Side-chain changes in a nanobody against a histidine kinase

The target is a histidine kinase from Enteroscipio rubneri, possibly just one domain of it.

Target sequence: MELYERLAIKFLDDRHVEALLRRIEAGDSEAAYREAHSLKGVAGNLSFSALYRQASALSDALCAGDLGSARALMPQLLRVYDDVVSMLEPCRQGERSSDALVRDAEQRAEDDRRHRLSSERIGA

Starting nanobody: DVQLQASGGGSVQAGGSLRLSCVASQNISNFILMGWYRQVPGSQRERVALISVTEASYAGSVEGRFTISRDNAKNSIYLQMNNLKPEDSAVYYCRALSGYIYWGQGTQVTVSS

Co-folded model of the target and the binder:
């Protein structure tokens, strides 16, 4: 199992999206902001570009205390999160027979690291 | 393990309605997302609708016609499908997400012209 793929697969255990949903439901923009900000960091580090953009937009709205704008962004966040999980879950199921996954993960990690460095320079 | 039981499929004429049900073997508040996918033979499953605790999201082709809902007390989600079209014919699958992806058995929806 390639290092990047192992780190990316651990995102399936990430609970920031769940916590974010609950904090927005509760009307707690400060707690929701912390969850969106953490999610942004994780997505950036793993080069999940679409998730990063959604988490960034949510983080900005929640930092301003704008729960209305944050709620309007939630349908797209759900779709993007579901896409990421759908991409990763087959990789975890294939862990027992991992030869093809090792080859793909080595290439993906190189591409994703390059992309992440570009994103961090912009978002830092 | 999580089991999802989908039901409510059937045959209906275009313009008709059906309501799908999906019952989970555990408390659905344990899932981050639940939803419905559909599949026509020879094609990939496509996302139809998603629901979280408070938010729903729909594929553009079904928005305004389909409504997803949840009932925590019955450990169920539902898909109300109105104004059905022949292109909605597919096997519909319930899906749940909590760090793992769980799929139910499909239920067939057939919409005739």
């Amino acid at each position: 199992m390639e290092l990047y793929e192992r780190l990316a697969i651990k995102f399936l255990d990430d609970r920031h999206v769940e916590a974010l949903l609950r904090r927005i439901e509760a009307g707690d923009s400060e707690a929701a902001y912390r969850e969106a900000h953490s999610l942004k960091g994780v997505a950036g580090n793993l080069s999940f570009s679409a998730l990063y953009r959604q988490a960034s937009a949510l983080s900005d709205a929640l930092c301003a205390g704008d729960l209305g704008s944050a709620r309007a962004l939630m349908p797209q966040l759900l779709r993007v999160y579901d896409d990421v999980v759908s991409m990763l879950e087959p990789c975890r199921q294939g862990e027992r027979s991992s030869d093809a996954l090792v080859r793909d993960a080595e290439q993906r990690a190189e591409d994703d690291r390059r992309h992440r460095l570009s994103s961090e320079r912009i978002g830092a | 393990d999580v089991q999802l039981q989908a039901s409510g499929g059937g045959s209906v004429q275009a313009g008709g309605s059906l309501r799908l049900s999906c019952v989970a073997s555990q408390n659905i508040s344990n899932f981050i997302l639940m939803g419905w996918y559909r599949q026509v033979p020879g094609s990939q499953r496509e996302r139809v609708a998603l629901i979280s605790v408070t938010e729903a999201s729909y594929a553009g082709s079904v928005e305004g016609r389909f409504t997803i809902s949840r009932d925590n007390a019955k450990n169920s989600i539902y898909l109300q499908m109105n104004n059905l079209k022949p292109e909605d014919s597919a096997v519909y699958y319930c899906r749940a997400l909590s760090g793992y992806i769980y799929w139910g058995q499909g239920t067939q929806v057939t919409v005739s012209s």

The site is helical, spanning target residues from Leu12 to Glu25 and from Arg71 to Arg96, and mixes hydrophobic and charged side chains. All structures and binding outcomes here come from computation, not experiment. Numbering runs sequentially along each chain, without an antibody scheme. Every change is in the binder, and each mutant is compared with the reference, the best design so far.

1. Does Ile32Val + Thr54Asp weaken binding? Prediction: No, it strengthens it, and this mutant becomes the reference. In CDR1, Val32 keeps isoleucine's packing on target Glu18 and Tyr81 but loses target Arg15. In CDR2, Asp54 puts a negative charge near target Glu25, where threonine packed. Neither looks helpful, though binder Val53 and Ser57 gain packing on target Glu25 and Leu78, respectively.

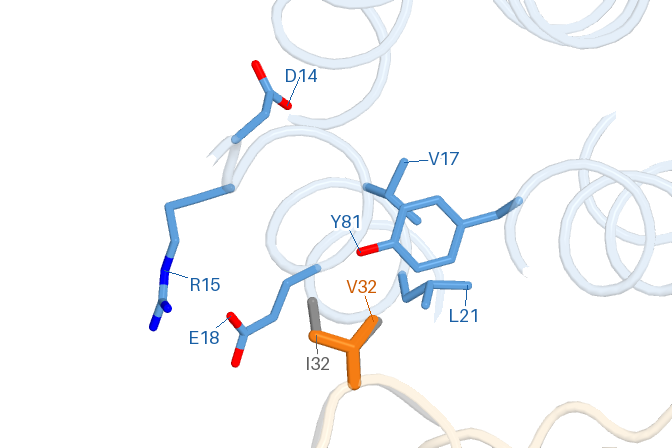
Ile32Val near target Arg15, Glu18 and Tyr81, with the old side chain gray, the new one orange and target residues blue. The close-ups each come from a single predicted structure, whose polar contacts are dashed; the text counts only contacts that most of the models share.

2. Does Glu55Phe + Ala56Tyr + Arg95Leu make the binder stick better? Prediction: No, it makes binding far worse, with no reliable placement on the target. In CDR2, Glu55 lay against target Met74, and Ala56 grazed target Pro75 and Leu78. In CDR3, Arg95 formed a salt bridge with target Asp82 and a hydrogen bond to target Ser86, both impossible for leucine. That loss or the two bulky rings could be responsible.

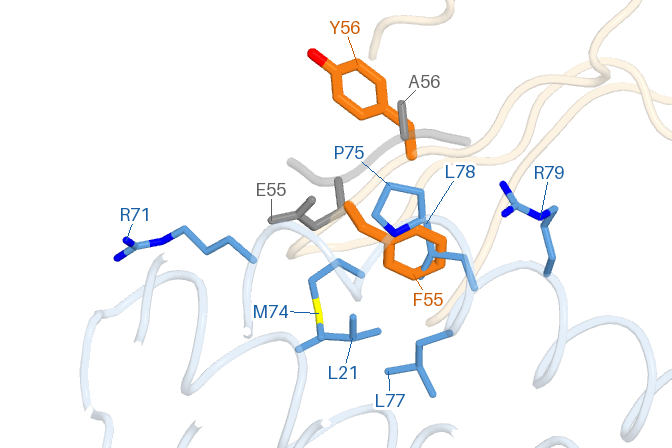
Glu55Phe + Ala56Tyr, laid onto the earlier pose, near target Met74, Pro75 and Leu78.

3. What's the likely effect of Val32Pro + Asp54Leu? Prediction: Likely no real change, so the reference stays. Leu54 replaces an awkward charge with packing on target Leu21, Ile24, Glu25 and Met74. However, Pro32 and binder Leu33 both lose target Tyr81, so gains and losses may cancel.

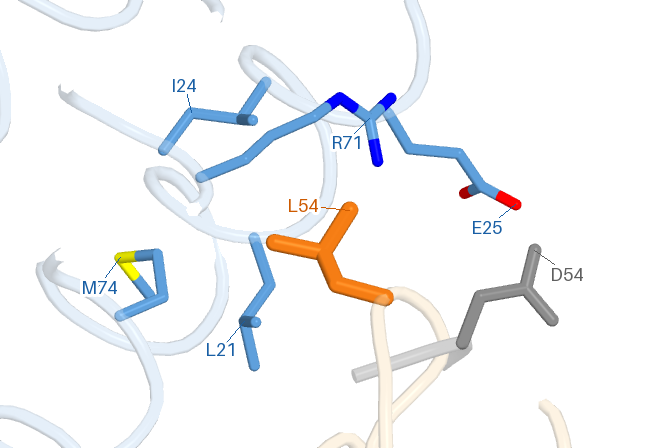
Asp54Leu near target Leu21, Ile24, Glu25 and Met74.

4. Suppose Leu50Tyr + Ser57Asn + Gly99Ser were present. Would this be a poorer binder? Prediction: Yes, a far poorer one, with no dependable pose. Leu50 in CDR2 rested on target Leu78, Arg79 and Asp82, while Ser57 hydrogen-bonded to target Arg79 and the Pro75 backbone. The backbone of Gly99 in CDR3 bonded to target Arg92. Larger side chains may crowd these contacts, but no single change can be blamed.

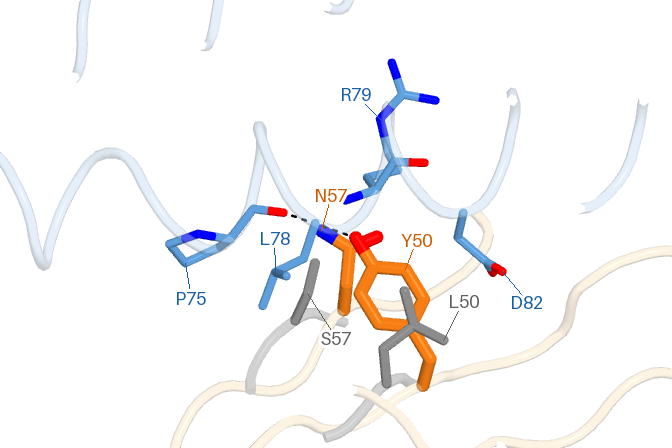
Leu50Tyr + Ser57Asn near target Pro75, Leu78, Arg79 and Asp82.

5. Does Ser98Asp + Gly99Ser weaken binding? Prediction: No, it strengthens it, giving a new reference. Ser98 had no lasting contact, and Asp98 only brushes target Arg15 and Tyr81. Ser99 packs on target Leu12 and hydrogen-bonds to target Asp13, where glycine offered just a backbone bond to target Arg92. Binder Asn30 and Tyr100 also gain hydrogen bonds, so the benefit may be spread out. Gly99Ser now seems an unlikely cause of the previous mutant's loss.

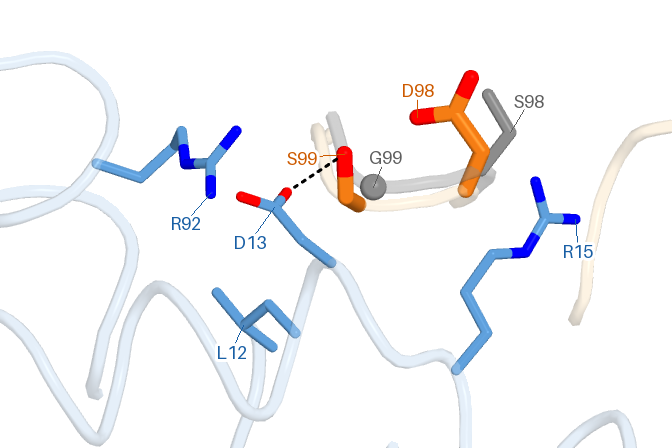
Ser98Asp + Gly99Ser near target Leu12, Asp13, Arg15 and Arg92.

6. Does Ser52Gly + Val53Leu + Glu55Ile make the binder stick better? Prediction: Yes, it improves binding, and all three CDR2 changes enter the reference. Leu53 extends valine's contact with target Glu25 to Leu21 and Arg22. Ile55 gives up a salt bridge with target Arg71 but covers target Leu21, Met74, Pro75 and Leu78, where glutamate packed only on Met74. Gly52 largely gives up serine's contact with target Leu78, perhaps leaving its neighbors room to bury this hydrophobic patch.

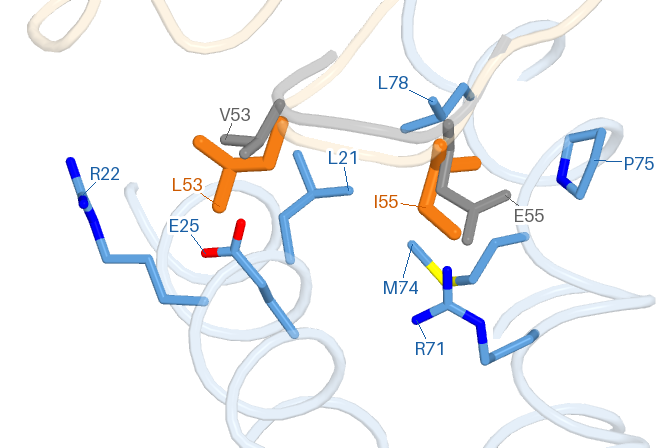
Val53Leu + Glu55Ile near target Leu21, Arg22, Glu25, Met74, Pro75 and Leu78.

7. What's the likely effect of Gly52Pro + Ile101Leu? Prediction: Likely a large loss in binding, leaving the reference unchanged. Leu101 in CDR3 meets target Val85 and Glu89 just as isoleucine did. Pro52 gains packing on target Leu78, but binder Leu50 loses target Leu78 and Asp82, and binder Leu33 loses target Tyr81. Rigid proline may be disturbing its neighbors.

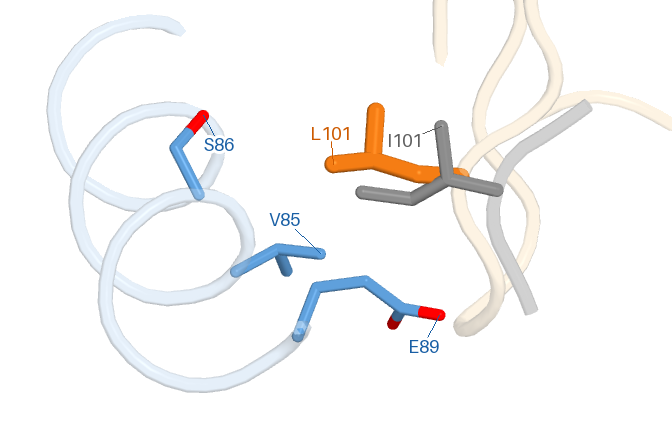
Ile101Leu near target Val85, Ser86 and Glu89.

8. Suppose Asn30Leu + Leu53Tyr were present. Would this be a poorer binder? Prediction: No, about as good as before, and the reference stands. Position 30 in CDR1 only skims the target with either residue. Tyr53 keeps leucine's contacts and adds packing and a hydrogen bond with target Glu18, apparently fitting without benefit.

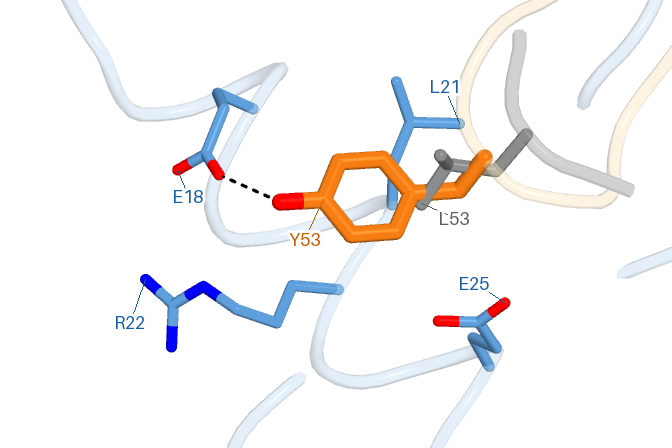
Leu53Tyr near target Glu18, Leu21, Arg22 and Glu25.

9. Does Asp54Ser + Ser57Ala + Leu97Ile weaken binding? Prediction: No, binding looks unaffected, and none is kept. In the reference, Asp54 bridges to target Arg71 despite lying against the like-charged Glu25; serine instead hydrogen-bonds to Glu25. Ala57 loses serine's hydrogen bonds but packs on target Pro75 and Arg79. Ile97 in CDR3 keeps target Val85 and loses Tyr81. New CDR1 packing may compensate.

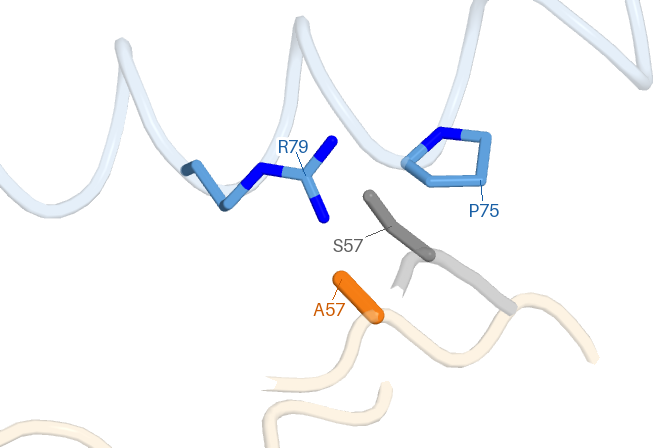
Ser57Ala beside target Pro75 and Arg79.

10. Does Tyr58Phe + Asp98Arg make the binder stick better? Prediction: No, binding stays roughly where it was, as does the reference. Either ring at CDR2 position 58 only grazes target Arg79. Unlike the loosely placed aspartate, Arg98 forms a salt bridge with target Glu18, but it also lies against the positive target Arg15. Attraction and repulsion may balance.

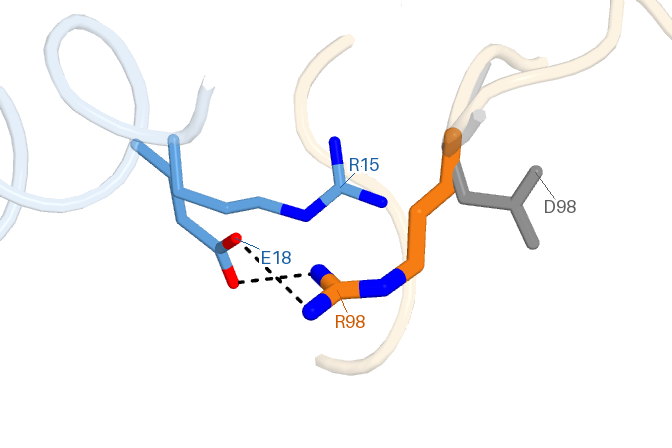
Asp98Arg near target Arg15 and Glu18.

11. What's the likely effect of Ser29Lys + Gly52Tyr + Ile55Met? Prediction: Likely a large loss in binding, so the changes are dropped. Position 29 in CDR1 loses its backbone hydrogen bond to target Arg22. Tyr52 occupies target Leu21 and Leu78, while Met55 retains only Met74 of isoleucine's partners and adds Glu25. Binder Leu53 loses target Leu21 and Arg22, suggesting that the ring displaces useful packing.

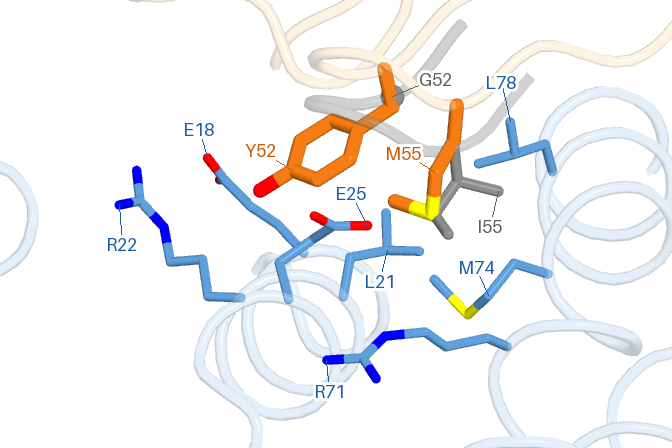
Gly52Tyr + Ile55Met near target Leu21, Glu25, Met74 and Leu78.

12. Suppose Val32Ile + Asp54Gly + Leu97Ile were present. Would this be a poorer binder? Prediction: No, about as good as before; the reference remains. Ile32 adds packing on target Arg15 and Val17, while Ile97 again loses target Tyr81. Gly54 sheds both the salt bridge with target Arg71 and the repulsion from target Glu25, so aspartate appears dispensable here.

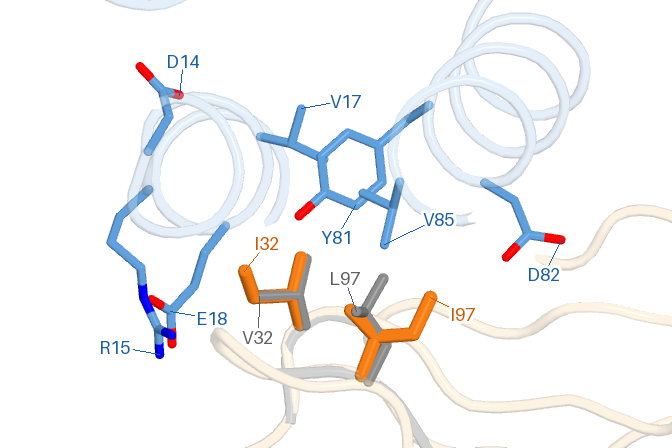
Val32Ile + Leu97Ile near target Arg15, Val17, Tyr81 and Val85.

13. Does Asp54Phe + Arg95Leu weaken binding? Prediction: Yes, severely, and no credible pose emerges. The changes remove the salt bridges to target Arg71 and Asp82, along with the hydrogen bond to target Ser86. Position 54 has tolerated losing its charge, whereas both Arg95Leu mutants lack a reliable pose. This points toward Arg95, although the phenylalanine ring could contribute.

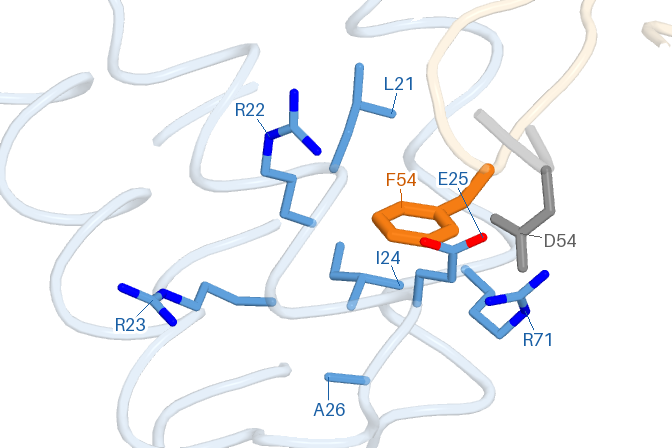
Asp54Phe, laid onto the earlier pose, near target Leu21, Glu25 and Arg71.

14. Does Ala56Thr + Ser57Ala + Ser99Arg make the binder stick better? Prediction: No, binding stays about level, and the reference holds. Thr56, like alanine, hardly reaches target Pro75, and Ala57 again packs without hydrogen bonds. Arg99 turns serine's hydrogen bond to target Asp13 into a salt bridge, but the nearby positive charge of target Arg92 may offset it.

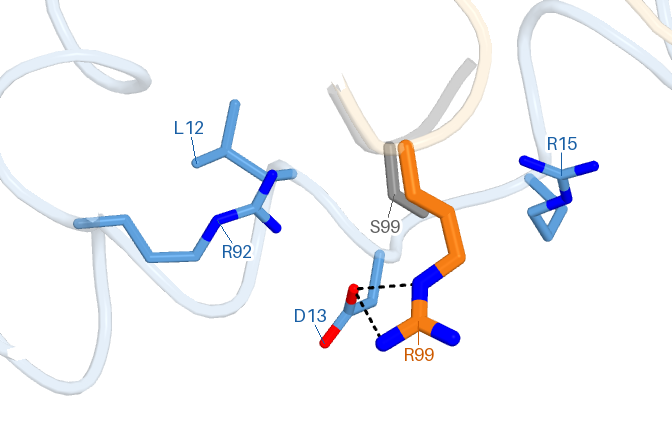
Ser99Arg near target Asp13 and Arg92.

15. What's the likely effect of Ile55Asn + Ser57Gln? Prediction: Likely a loss in binding, so neither is adopted. Polar Asn55 keeps target Pro75 but leaves Leu21, Met74 and Leu78. Gln57 preserves serine's hydrogen bonds, yet the binder shifts, and its Leu33 and Leu50 lose some packing. Poorer hydrophobic cover and extra length at 57 are both plausible causes.

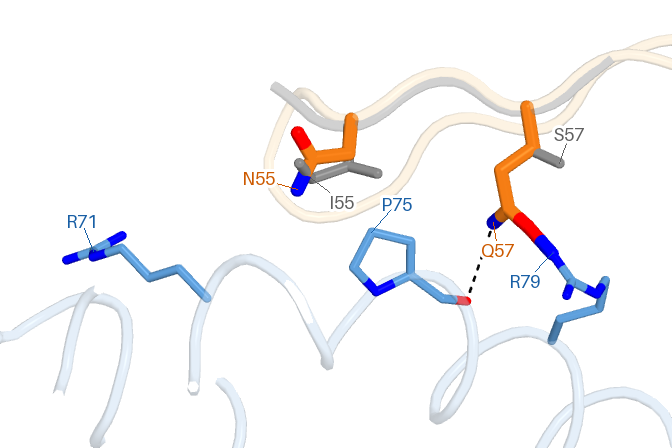
Ile55Asn + Ser57Gln near target Arg71, Pro75 and Arg79, with the old binder laid onto the new pose.

16. Suppose Gly52Ser + Tyr100Lys were present. Would this be a poorer binder? Prediction: Yes, a poorer one, and it is set aside. Ser52 packs on target Leu21 and Leu78, which glycine only brushed. Tyr100 in CDR3 lay against target Arg92 and Arg96, hydrogen-bonding to the latter; lysine merely grazes target Glu89. A positive side chain probably suits those arginines poorly, though serine may share the blame.

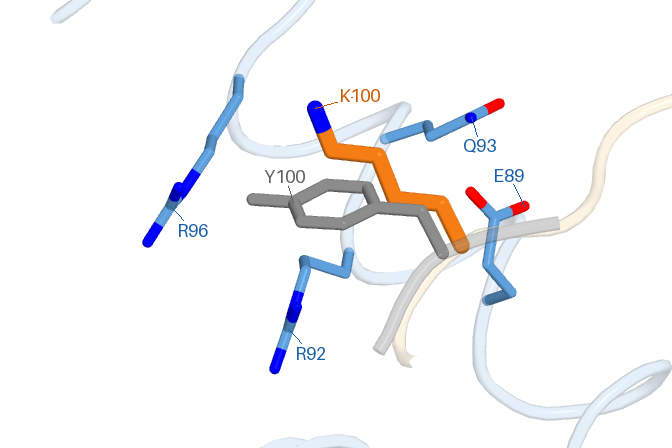
Tyr100Lys near target Glu89, Arg92 and Arg96.

17. Does Val32Trp + Leu50Val weaken binding? Prediction: Yes, it does, so the reference stays. Trp32 adds target Val17 and Leu21 to valine's contacts. The shorter Val50 loses target Arg79 and scarcely reaches Leu78 and Asp82, while binder Leu33 also loses target Leu78. Added bulk at 32 seems not to make up for thinner packing in the middle of the site.

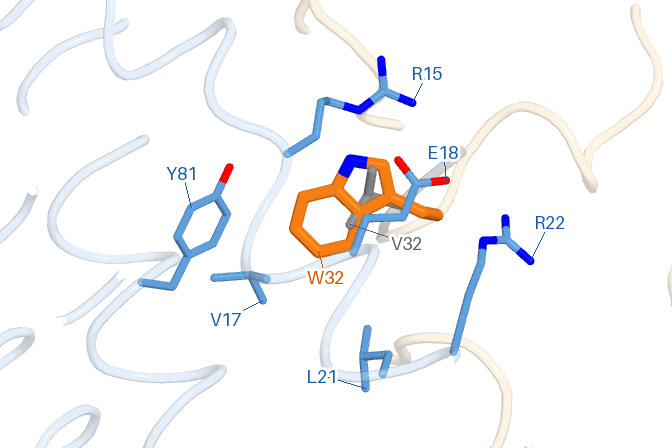
Val32Trp near target Val17, Glu18, Leu21 and Tyr81, with the old binder laid onto the new pose.

18. Does Asp54Tyr + Tyr100Trp make the binder stick better? Prediction: No, it makes binding far worse and is not kept. Tyr54 packs on target Glu25 without aspartate's bridge to Arg71. Trp100 keeps target Arg92 but loses Arg96. Binder Ile55 also loses target Leu21 and Leu78, hinting that a ring at 54 unsettles CDR2, though neither change is tested alone.

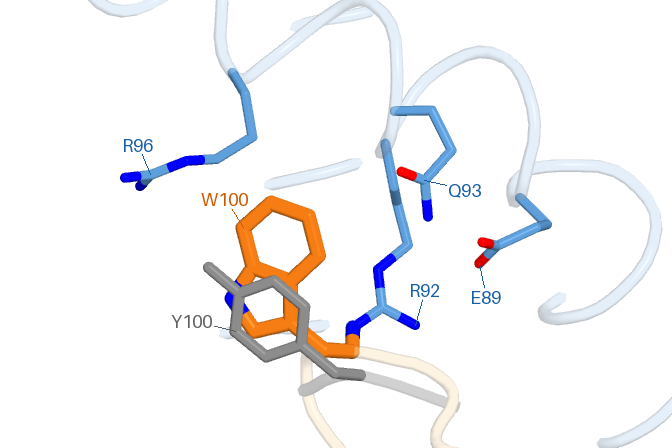
Tyr100Trp near target Arg92 and Arg96.

19. What's the likely effect of Leu97Ile + Ser99Gly? Prediction: Likely no real change, and the reference is retained. Ile97 again keeps target Val85 without Tyr81, while CDR1 gains some packing. Gly99 loses the hydrogen bond to target Asp13 but keeps the backbone bond to target Arg92. The serine hydroxyl therefore appears nonessential.

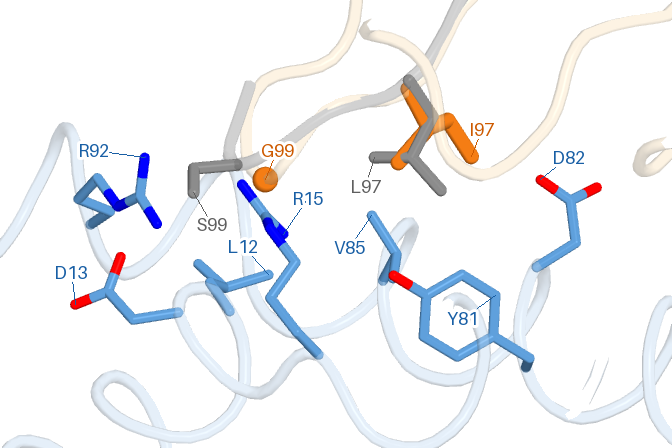
Leu97Ile + Ser99Gly near target Asp13, Tyr81, Val85 and Arg92.

The best design is mutant 6, carrying Ile32Val + Ser52Gly + Val53Leu + Thr54Asp + Glu55Ile + Ser98Asp + Gly99Ser. It is predicted to bind far better than the start, with a confidently modelled interface.

Final sequence: DVQLQASGGGSVQAGGSLRLSCVASQNISNFVLMGWYRQVPGSQRERVALIGLDIASYAGSVEGRFTISRDNAKNSIYLQMNNLKPEDSAVYYCRALDSYIYWGQGTQVTVSS

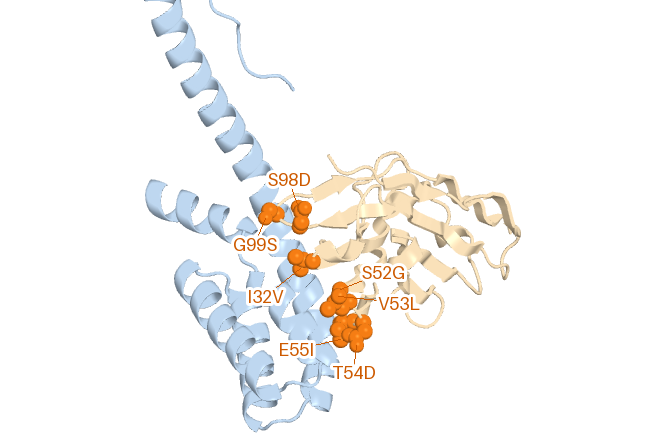
The final complex, with the target pale blue, the binder pale orange and side chains that differ from the start as orange spheres.

The predictions favor hydrophobic cover over target Leu21, Met74, Pro75, Leu78, Tyr81 and Val85. The binder supplies this through Leu33, Leu50, Leu53, Ile55, Leu97 and Ile101, with glycine at 52 apparently leaving them room. Beside that surface, binder Arg95, with framework Tyr37 and Arg47, gives target Asp82 positive and hydrogen-bonding partners, and binder Tyr100 lies against target Arg92 and Arg96. Small residues, serine or alanine, suit binder position 57, while 98 and 99 tolerate variety.

The designs predicted to bind worse suggest avoiding leucine at 95, any side chain at 52, aromatic rings at 54, longer residues at 57, and replacements for Leu50, Ile55 or Tyr100. These remain inferences, because every change was tested alongside others.